# Designing an antibody Fv against an (S)-ureidoglycine aminohydrolase cupin domain

The target was an (S)-ureidoglycine aminohydrolase cupin domain-containing protein from Microbacteriaceae.

Target sequence: MFPETFMADAASLTLSNTPVPAAQVVAGSPFTGSAVLGDWGGKELGVWQMTPGEMTDVEADELCVILSGSGMVHRQIGGETVQQPLVPGAVFALLDGEETLWVVTETVRKVYLA

Starting Fv, with heavy (H:) and light (L:) chains each numbered sequentially: VH: DVQLQESGPSLVKPSQTLSLTCSVTGDTEDVQIMSWIRKFPGNRLEYMGFVFLRRLTLYNPSLKSRISITRDTSKNQYYLDLNSVTTEDTATYYCANNNLDYWGQGTLVTVSA VL: DIVLTQSPATLSVTPGNSVSLSCRASQSLDNYLHWYQQKSHESPRLLIKYASTLESGIPSRFSGSGSGTDFTLSINSVETEDFGMYFCQQAYISIKTFGGGTKLEIK

Modelled complex:
């Protein structure tokens, strides 16, 4: 059960965007933003977004719930390319050390537990 | 600054595998994405694909079944393998970082019987 | 596929004069287009990124303009060192494409 103080409307929370570092940009000029909402079971609960563009990243263990937007995450799992859709309602886990390519066509917003 | 240098054979026979190395010196930790690009006779440039860090790759669909781009982090080297080459693969091959602002000098590979 | 069409294929100019090079895209790129110079026996050199941003170390006589589908590279008062090939490159999607190039040569 969450603390009695309701944390946020994750869908509408204003996030401060920062440019994706140039070394990680594959296409476009994407930005990311995030806000920590609190802790749950020793893990950080937060909101994150990425604006249109393509970036590479190295992941940590993380549960993701997509709230809005459109895109795809290209993943290399077990030597195979796996494509994870970024659509509202998608729920998936990212794995520690996983290398990903995020391809966002409409700003993607997610709630995460990491 | 980052310096990139391609190396490998200048002549390859049809049906063989073309194998090239890109060696990286200088600020090697700034290189996370390494791309391969080739320039055909007649000045046409083709983006071949990239590798990110160790294993994440993306390849031009026109080459997908023939291309492999890999990295050896212990040597700061990146590799291009292109299988089953034909004379149409004759080109100057370049490595470059993701922003394509640092390029190697290029190496001409001729595919000929 | 994003096709980039460069024109003219060859442009002859007397040093000191100004020129403009065209790159047209088959779809809107917003401003995600870059320009490169390649002199004989050299590798490509990035000149302009994001349609209009001059890369560090590039002379101010180079400039870029345009957005969407039509882009222009301008060289004010061409110098002898500027002769060579010029390519546009889209950075709108991960698989890059290049224009066919414009050869800038002495008149």

All structures and binding effects here were predicted from computer models, not measured.

## CDR-H2 and CDR-L1

The first design was H:L53F + H:R54Y + H:L56E, and its predicted engagement with the target faded sharply from that of the starting Fv. H:Arg54 had formed a salt bridge with the target's Glu99, H:Leu56 had rested against Gln76, Glu99, Thr100 and Leu101, and H:Leu53 had grazed Val58 and Glu99. The variant could not be placed reliably. Removing a positive charge and adding a negative one beside Glu99 may have hurt, as may the added bulk.

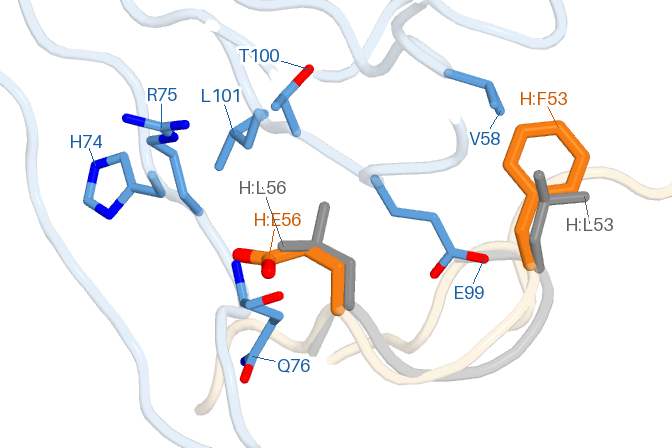
H:L56E and H:L53F laid onto the earlier design's pose near the target's Val58, Gln76, Glu99 and Leu101, with old side chains gray, new ones orange and target residues blue. Only one of the repeated predictions is pictured each time, with dashes for its possible hydrogen bonds; the text follows the consensus of the predictions, so the two can differ.

Given H:R54N + L:Y32N, predicted binding rose, and this design became the running best. H:Asn54 kept the backbone hydrogen bond to Glu99 and replaced the salt bridge with a neutral hydrogen bond. In CDR-L1, L:Tyr32 had lain against the target's Gly28 and Ser29, while L:Asn32 stayed against Gly28 and hydrogen-bonded to Ser29. Short amides seemed to suit these polar partners, though neither mutation was tested separately.

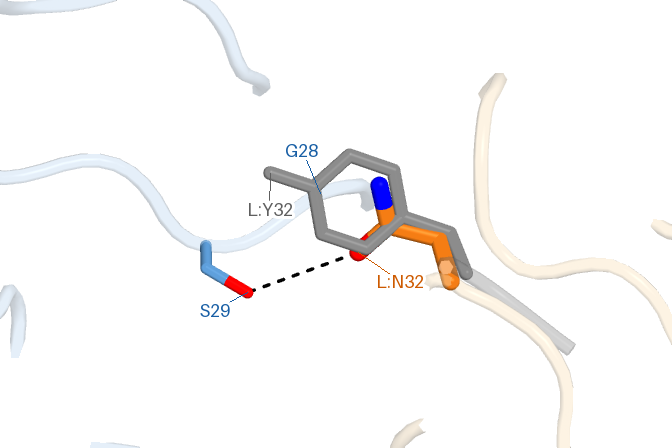
L:Y32N beside the target's Gly28 and Ser29.

## CDR-H3 and the short helix

Taken alone, H:N99Q was predicted to bind about as tightly as the running best, and it was not kept. H:Asn99 had hydrogen-bonded to the backbone of the target's Ala22 and Val25, whereas the longer glutamine only brushed Ala22 and Ala23. Neighboring H:Asn98 picked up bonds to the backbone of Ala22, Ala23 and Val25, which may have offset the loss.

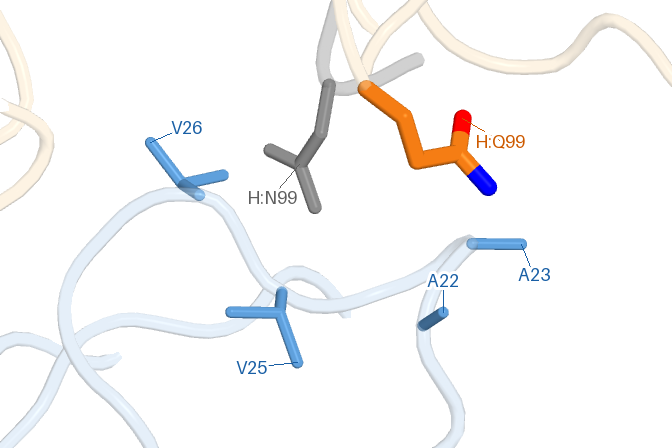
H:N99Q with the target's Ala22, Ala23, Val25 and Val26.

## CDR-H2 along the target's strands

With H:F50M + H:R55Q + L:Y92S introduced, predicted affinity fell steeply. Methionine preserved the contact between H:Phe50 and the target's Val26, and CDR-L3 position 92 stayed peripheral. However, the backbone hydrogen bond at heavy position 55 moved from Glu99 to Gln76, and H:Phe52 left Asp57, Val58 and Glu99 for Leu101. CDR-H2 appeared to have slipped, though no single mutation could be blamed.

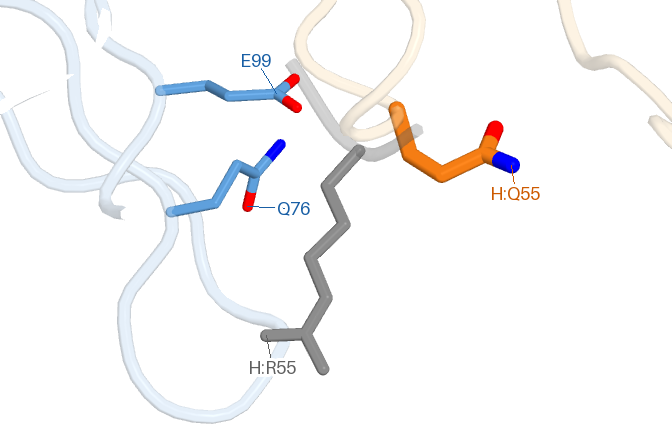
H:R55Q near the target's Gln76 and Glu99.

The H:F52L + H:L56Y + H:N99D variant's modelled engagement also weakened greatly. H:Phe52 had spanned the target's Thr56, Asp57, Val58 and Glu99, but leucine reached only Thr56 and Leu101. H:Tyr56 sat against His74, Thr81 and Leu101, without the leucine's backbone bond to Glu99. H:Asp99 lost its bonds to the Ala22 and Val25 backbone, perhaps because a carboxylate cannot donate hydrogen bonds to carbonyls.

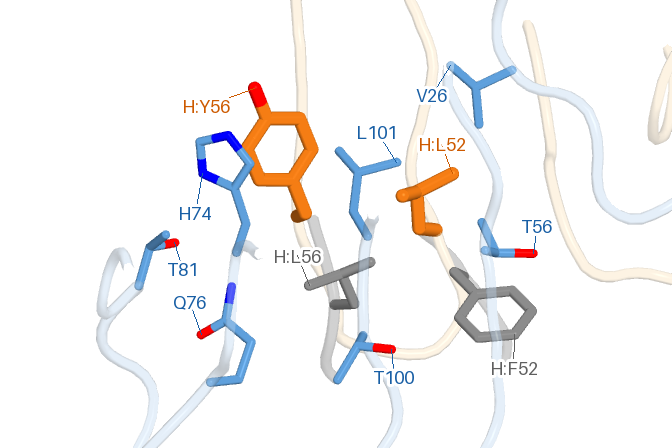
H:L56Y and H:F52L among the target's Thr56, His74, Thr81 and Leu101.

Computed binding dropped far below the running best with H:L53S. The leucine had leaned on the target's Glu99, and serine hydrogen-bonded to it instead. Meanwhile, H:Asn54 lost its bonds to Glu99 and H:Phe52 lost touch with Asp57. The leucine probably helped position its neighbors, a role that a new hydrogen bond could not replace.

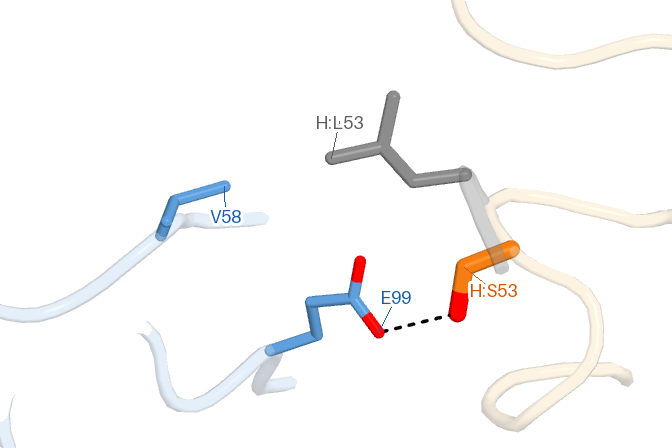
H:L53S beside the target's Val58 and Glu99.

The H:R55S + L:Y50R + L:A91P design was expected to bind less tightly than the running best. H:Ser55 kept the backbone bond to Glu99 and added a hydrogen bond, but gave up the arginine's contact with Gln76. In CDR-L2, L:Arg50 bonded to the target's Ser29, where tyrosine had bonded to the Gly28 backbone. L:Pro91 retained the main-chain bond to Gly28. These modest exchanges did not reveal a clear cause.

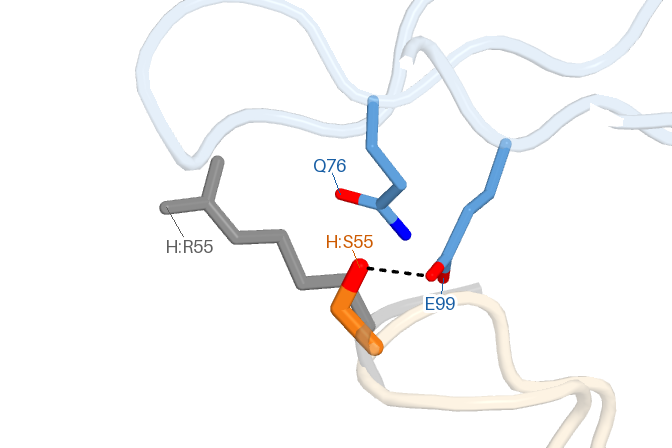
H:R55S near the target's Gln76 and Glu99.

With H:F52Y + H:R55K + H:N98Y in place, predicted affinity fell heavily. H:Phe52 had covered the target's Thr56 to Val58, H:Arg55 had met Gln76 and Glu99, and CDR-H3's H:Asn98 had just reached Ala23. No dependable binding arrangement emerged for the variant. Crowding by the tyrosines was possible, but there were no new contacts to check.

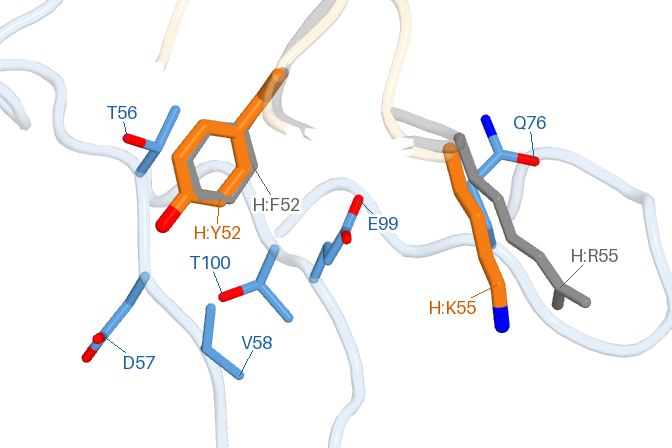
H:F52Y and H:R55K with the target's Thr56, Asp57, Val58, Gln76 and Glu99.

H:L58G greatly reduced predicted engagement. H:Leu58 had made only light contact with the target's His74 and Leu101, and glycine made none that persisted. So small a change in contacts hardly explained the result. Glycine may have loosened the strand supporting CDR-H2 as well as removing hydrophobic cover.

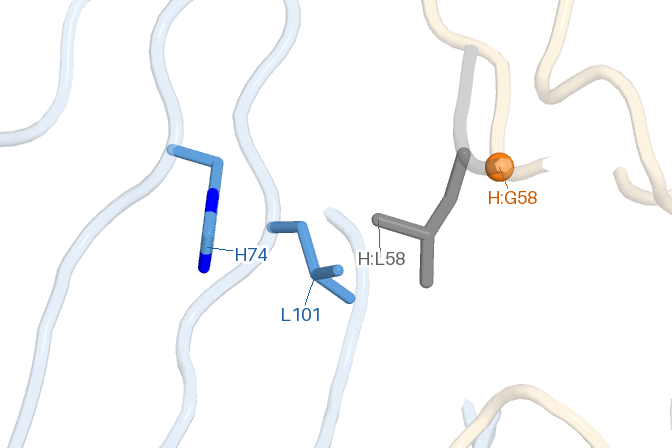
H:L58G near the target's His74 and Leu101.

## CDR-L3 and the edges of the interface

Given L:K96L, modelled binding rose, making this the new running best. The CDR-L3 lysine had hydrogen-bonded to the backbone of the target's Val26. Leucine only skimmed that residue, while H:Phe50 gained contact with Thr56. Holding a charge beside a hydrophobic valine may have cost more in lost hydration than the hydrogen bond repaid.

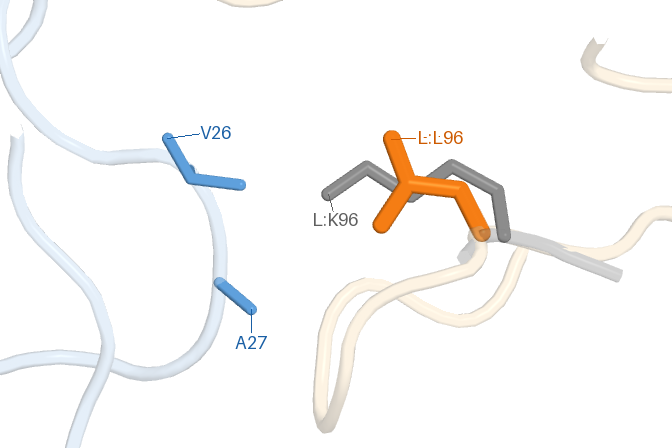
L:K96L beside the target's Val26 and Ala27.

The H:L53Y + L:I93Y variant was predicted to bind far less tightly than the running best. H:Tyr53 pressed more fully against the target's Val58 and Glu99 than leucine had, while L:Tyr93, like isoleucine, hardly reached Ala27 and Glu54. However, H:Asn54 lost a hydrogen bond to Glu99, and L:Asn32 lost its bond to Ser29. The extra bulk may have displaced these better-fitting neighbors.

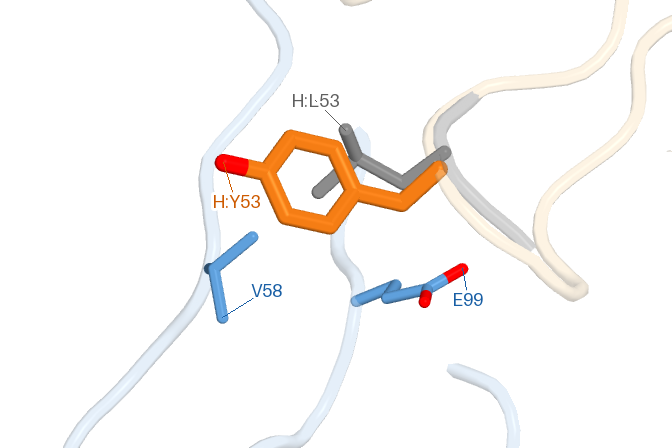
H:L53Y beside the target's Val58 and Glu99.

With H:V31L introduced, computed affinity held about steady, and the mutation was left behind. Neither side chain at this CDR-H1 position made lasting contact with the target. H:Asn98 gained bonds to the Ala22 and Ala23 backbone, while H:Gln32 left Ala23 and H:Leu56 left Gln76, changes that may have cancelled out.

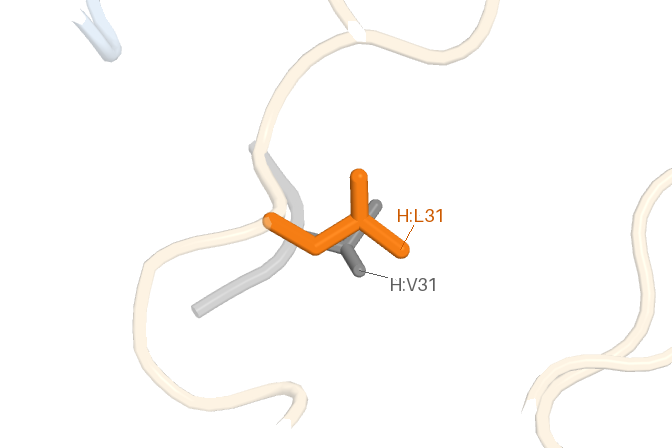
H:V31L, with no target residue close enough to draw.

The L:Y92K variant's predicted engagement remained roughly level, so the running best stood. Tyrosine had brushed the target's Ala27 and Gly28, and lysine did the same while also approaching Glu54. The opposite charges formed no salt bridge, consistent with a position at the rim.

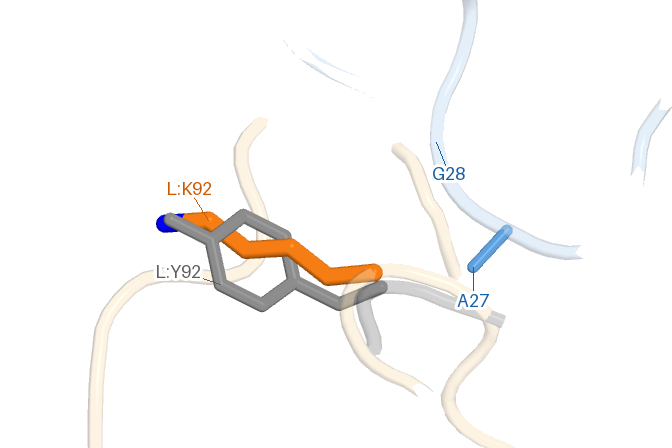
L:Y92K near the target's Ala27 and Gly28.

## The CDR-H2 aromatics and CDR-H3

Predicted binding dropped with H:F52H + L:L96V. Histidine hydrogen-bonded to the target's Thr56 and Glu99, but no longer covered Asp57 and Val58 as phenylalanine had. L:Val96, like leucine, scarcely reached Val26. Bonds from H:Asn54 to Glu99 and L:Asn32 to Ser29 were also lost. The smaller, polar ring may have been a poor trade, though the valine could have contributed.

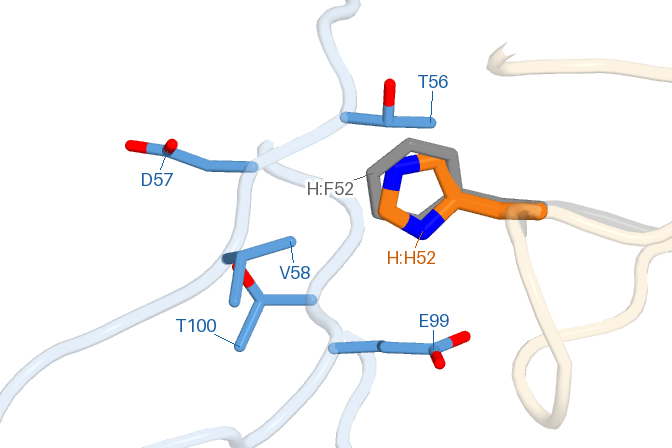
H:F52H among the target's Thr56, Asp57, Val58 and Glu99.

The H:F52Y + H:N98T + L:L96K design was expected to bind more weakly than the running best. H:Tyr52 kept the phenylalanine's contacts, and H:Thr98 stayed against the target's Ala23 while adding a bond to its backbone. L:Lys96 regained its bond to Val26, and H:Phe50 lost Thr56. That reversed the earlier L:K96L changes, making lysine a plausible contributor. H:Leu56 and H:Leu58 also lost contact with Gln76 and Leu101, respectively.

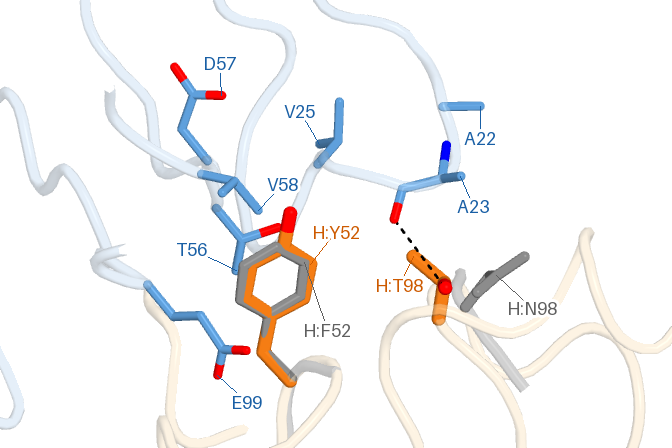
H:F52Y near the target's Thr56, Asp57, Val58 and Glu99, and H:N98T near Ala22, Ala23 and Val25.

With H:F52L + H:R55D + L:Y50W introduced, modelled affinity fell a long way. Leucine at heavy position 52 again failed to cover the target's Asp57 and Val58. The backbone bond at position 55 switched from Glu99 to Gln76, perhaps helped by repulsion between the aspartate and Glu99, although neutral glutamine had shown the same switch. L:Trp50, like the tyrosine, made only glancing contact around Gly28 and Ser29.

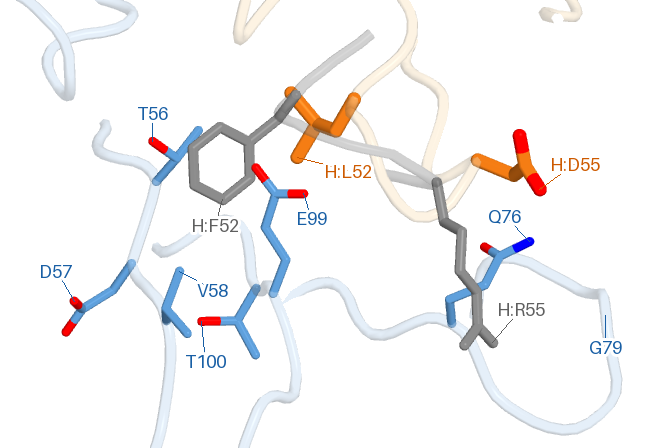
H:F52L and H:R55D with the target's Thr56, Asp57, Val58, Gln76 and Glu99.

H:F50T sharply weakened predicted engagement. The phenylalanine had bridged the target's Val26 and Thr56, and threonine reached neither. H:Phe52 gained Val26 but abandoned Asp57 and Val58, as though moving to fill the gap. A large ring at position 50 seemed to both cover the valine and keep its neighbor in place.

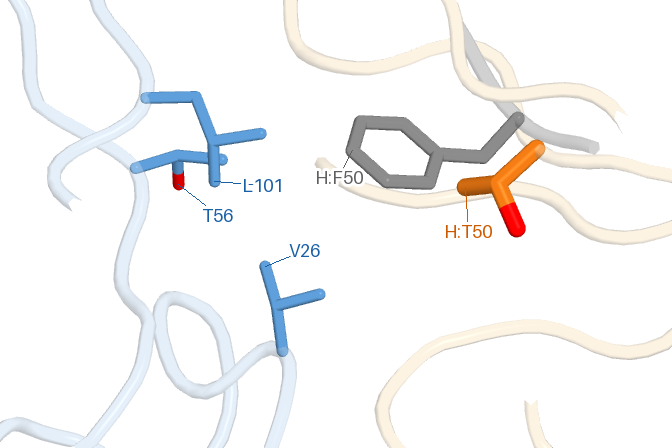
H:F50T with the target's Val26, Thr56 and Leu101.

Given H:N99Q + H:D101E + L:Y92K, predicted binding rose, and the design became the running best. H:Asn99 had by now only grazed the target's Ala22 and Val25, whereas glutamine bonded to the Ala22 backbone and lay against Val25. H:Ile33 gained contact with Gln24. L:Lys92 stayed peripheral, and neither acid at heavy position 101 held any contact. H:N99Q and L:Y92K had each made little difference alone, the former in an earlier background, and H:D101E was never isolated, so the gain belonged to the combination.

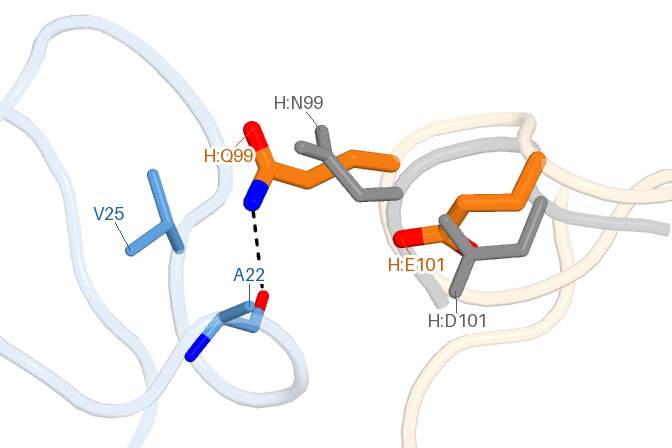
H:N99Q and H:D101E with the target's Ala22 and Val25.

## What this target wants from a binder

That last design was the best overall, with a confidently modelled interface and far stronger predicted binding than the start. It carried H:R54N + H:N99Q + H:D101E + L:Y32N + L:Y92K + L:K96L.

Final sequence: VH: DVQLQESGPSLVKPSQTLSLTCSVTGDTEDVQIMSWIRKFPGNRLEYMGFVFLNRLTLYNPSLKSRISITRDTSKNQYYLDLNSVTTEDTATYYCANNQLEYWGQGTLVTVSA VL: DIVLTQSPATLSVTPGNSVSLSCRASQSLDNNLHWYQQKSHESPRLLIKYASTLESGIPSRFSGSGSGTDFTLSINSVETEDFGMYFCQQAKISILTFGGGTKLEIK

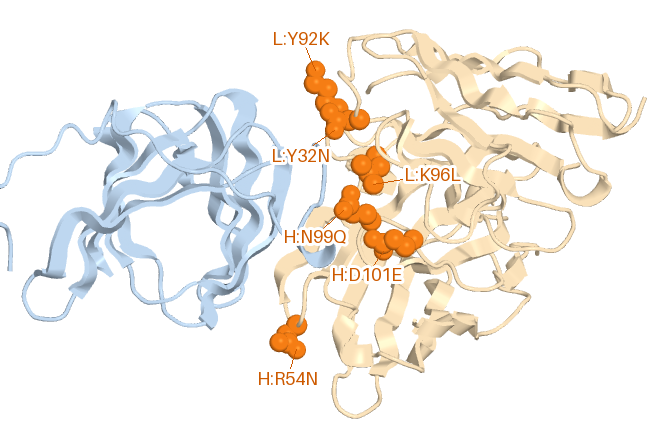
The final complex, with the target pale blue, the binder pale orange and side chains that differ from the start as orange spheres.

The predictions favored an interface carried by CDR-H2, with H:Phe50 over the target's Val26 and Thr56, and H:Phe52 across Thr56, Asp57, Val58 and Glu99. They favored leucines at heavy positions 53, 56 and 58, the latter two beside Leu101. The target's Glu99 was held by backbone bonds from H:Asn54, H:Arg55 and H:Leu56, plus the asparagine's side chain, so a salt bridge appeared unnecessary.

Along the target's Ala22 to Ser29, the models favored neutral amides at H:Asn98, H:Gln99 and L:Asn32, and nonpolar L:Leu96 beside Val26. Bonds from L:Tyr50 and L:Ala91 to Gly28, and from L:Ser94 to Glu54, completed the interface. Heavy position 31 and light position 92 tolerated the single changes tried.

The clearest things to avoid, by these predictions, were shrinking H:Phe50, H:Leu53 or H:Leu58 and putting lysine at light position 96. Replacing H:Phe52 or H:Arg55, adding acids near the target's Glu99, and placing aromatics at heavy position 53 also accompanied weaker predicted binding, though only alongside other mutations. An extra hydrogen bond was generally a poor exchange for keeping CDR-H2 seated.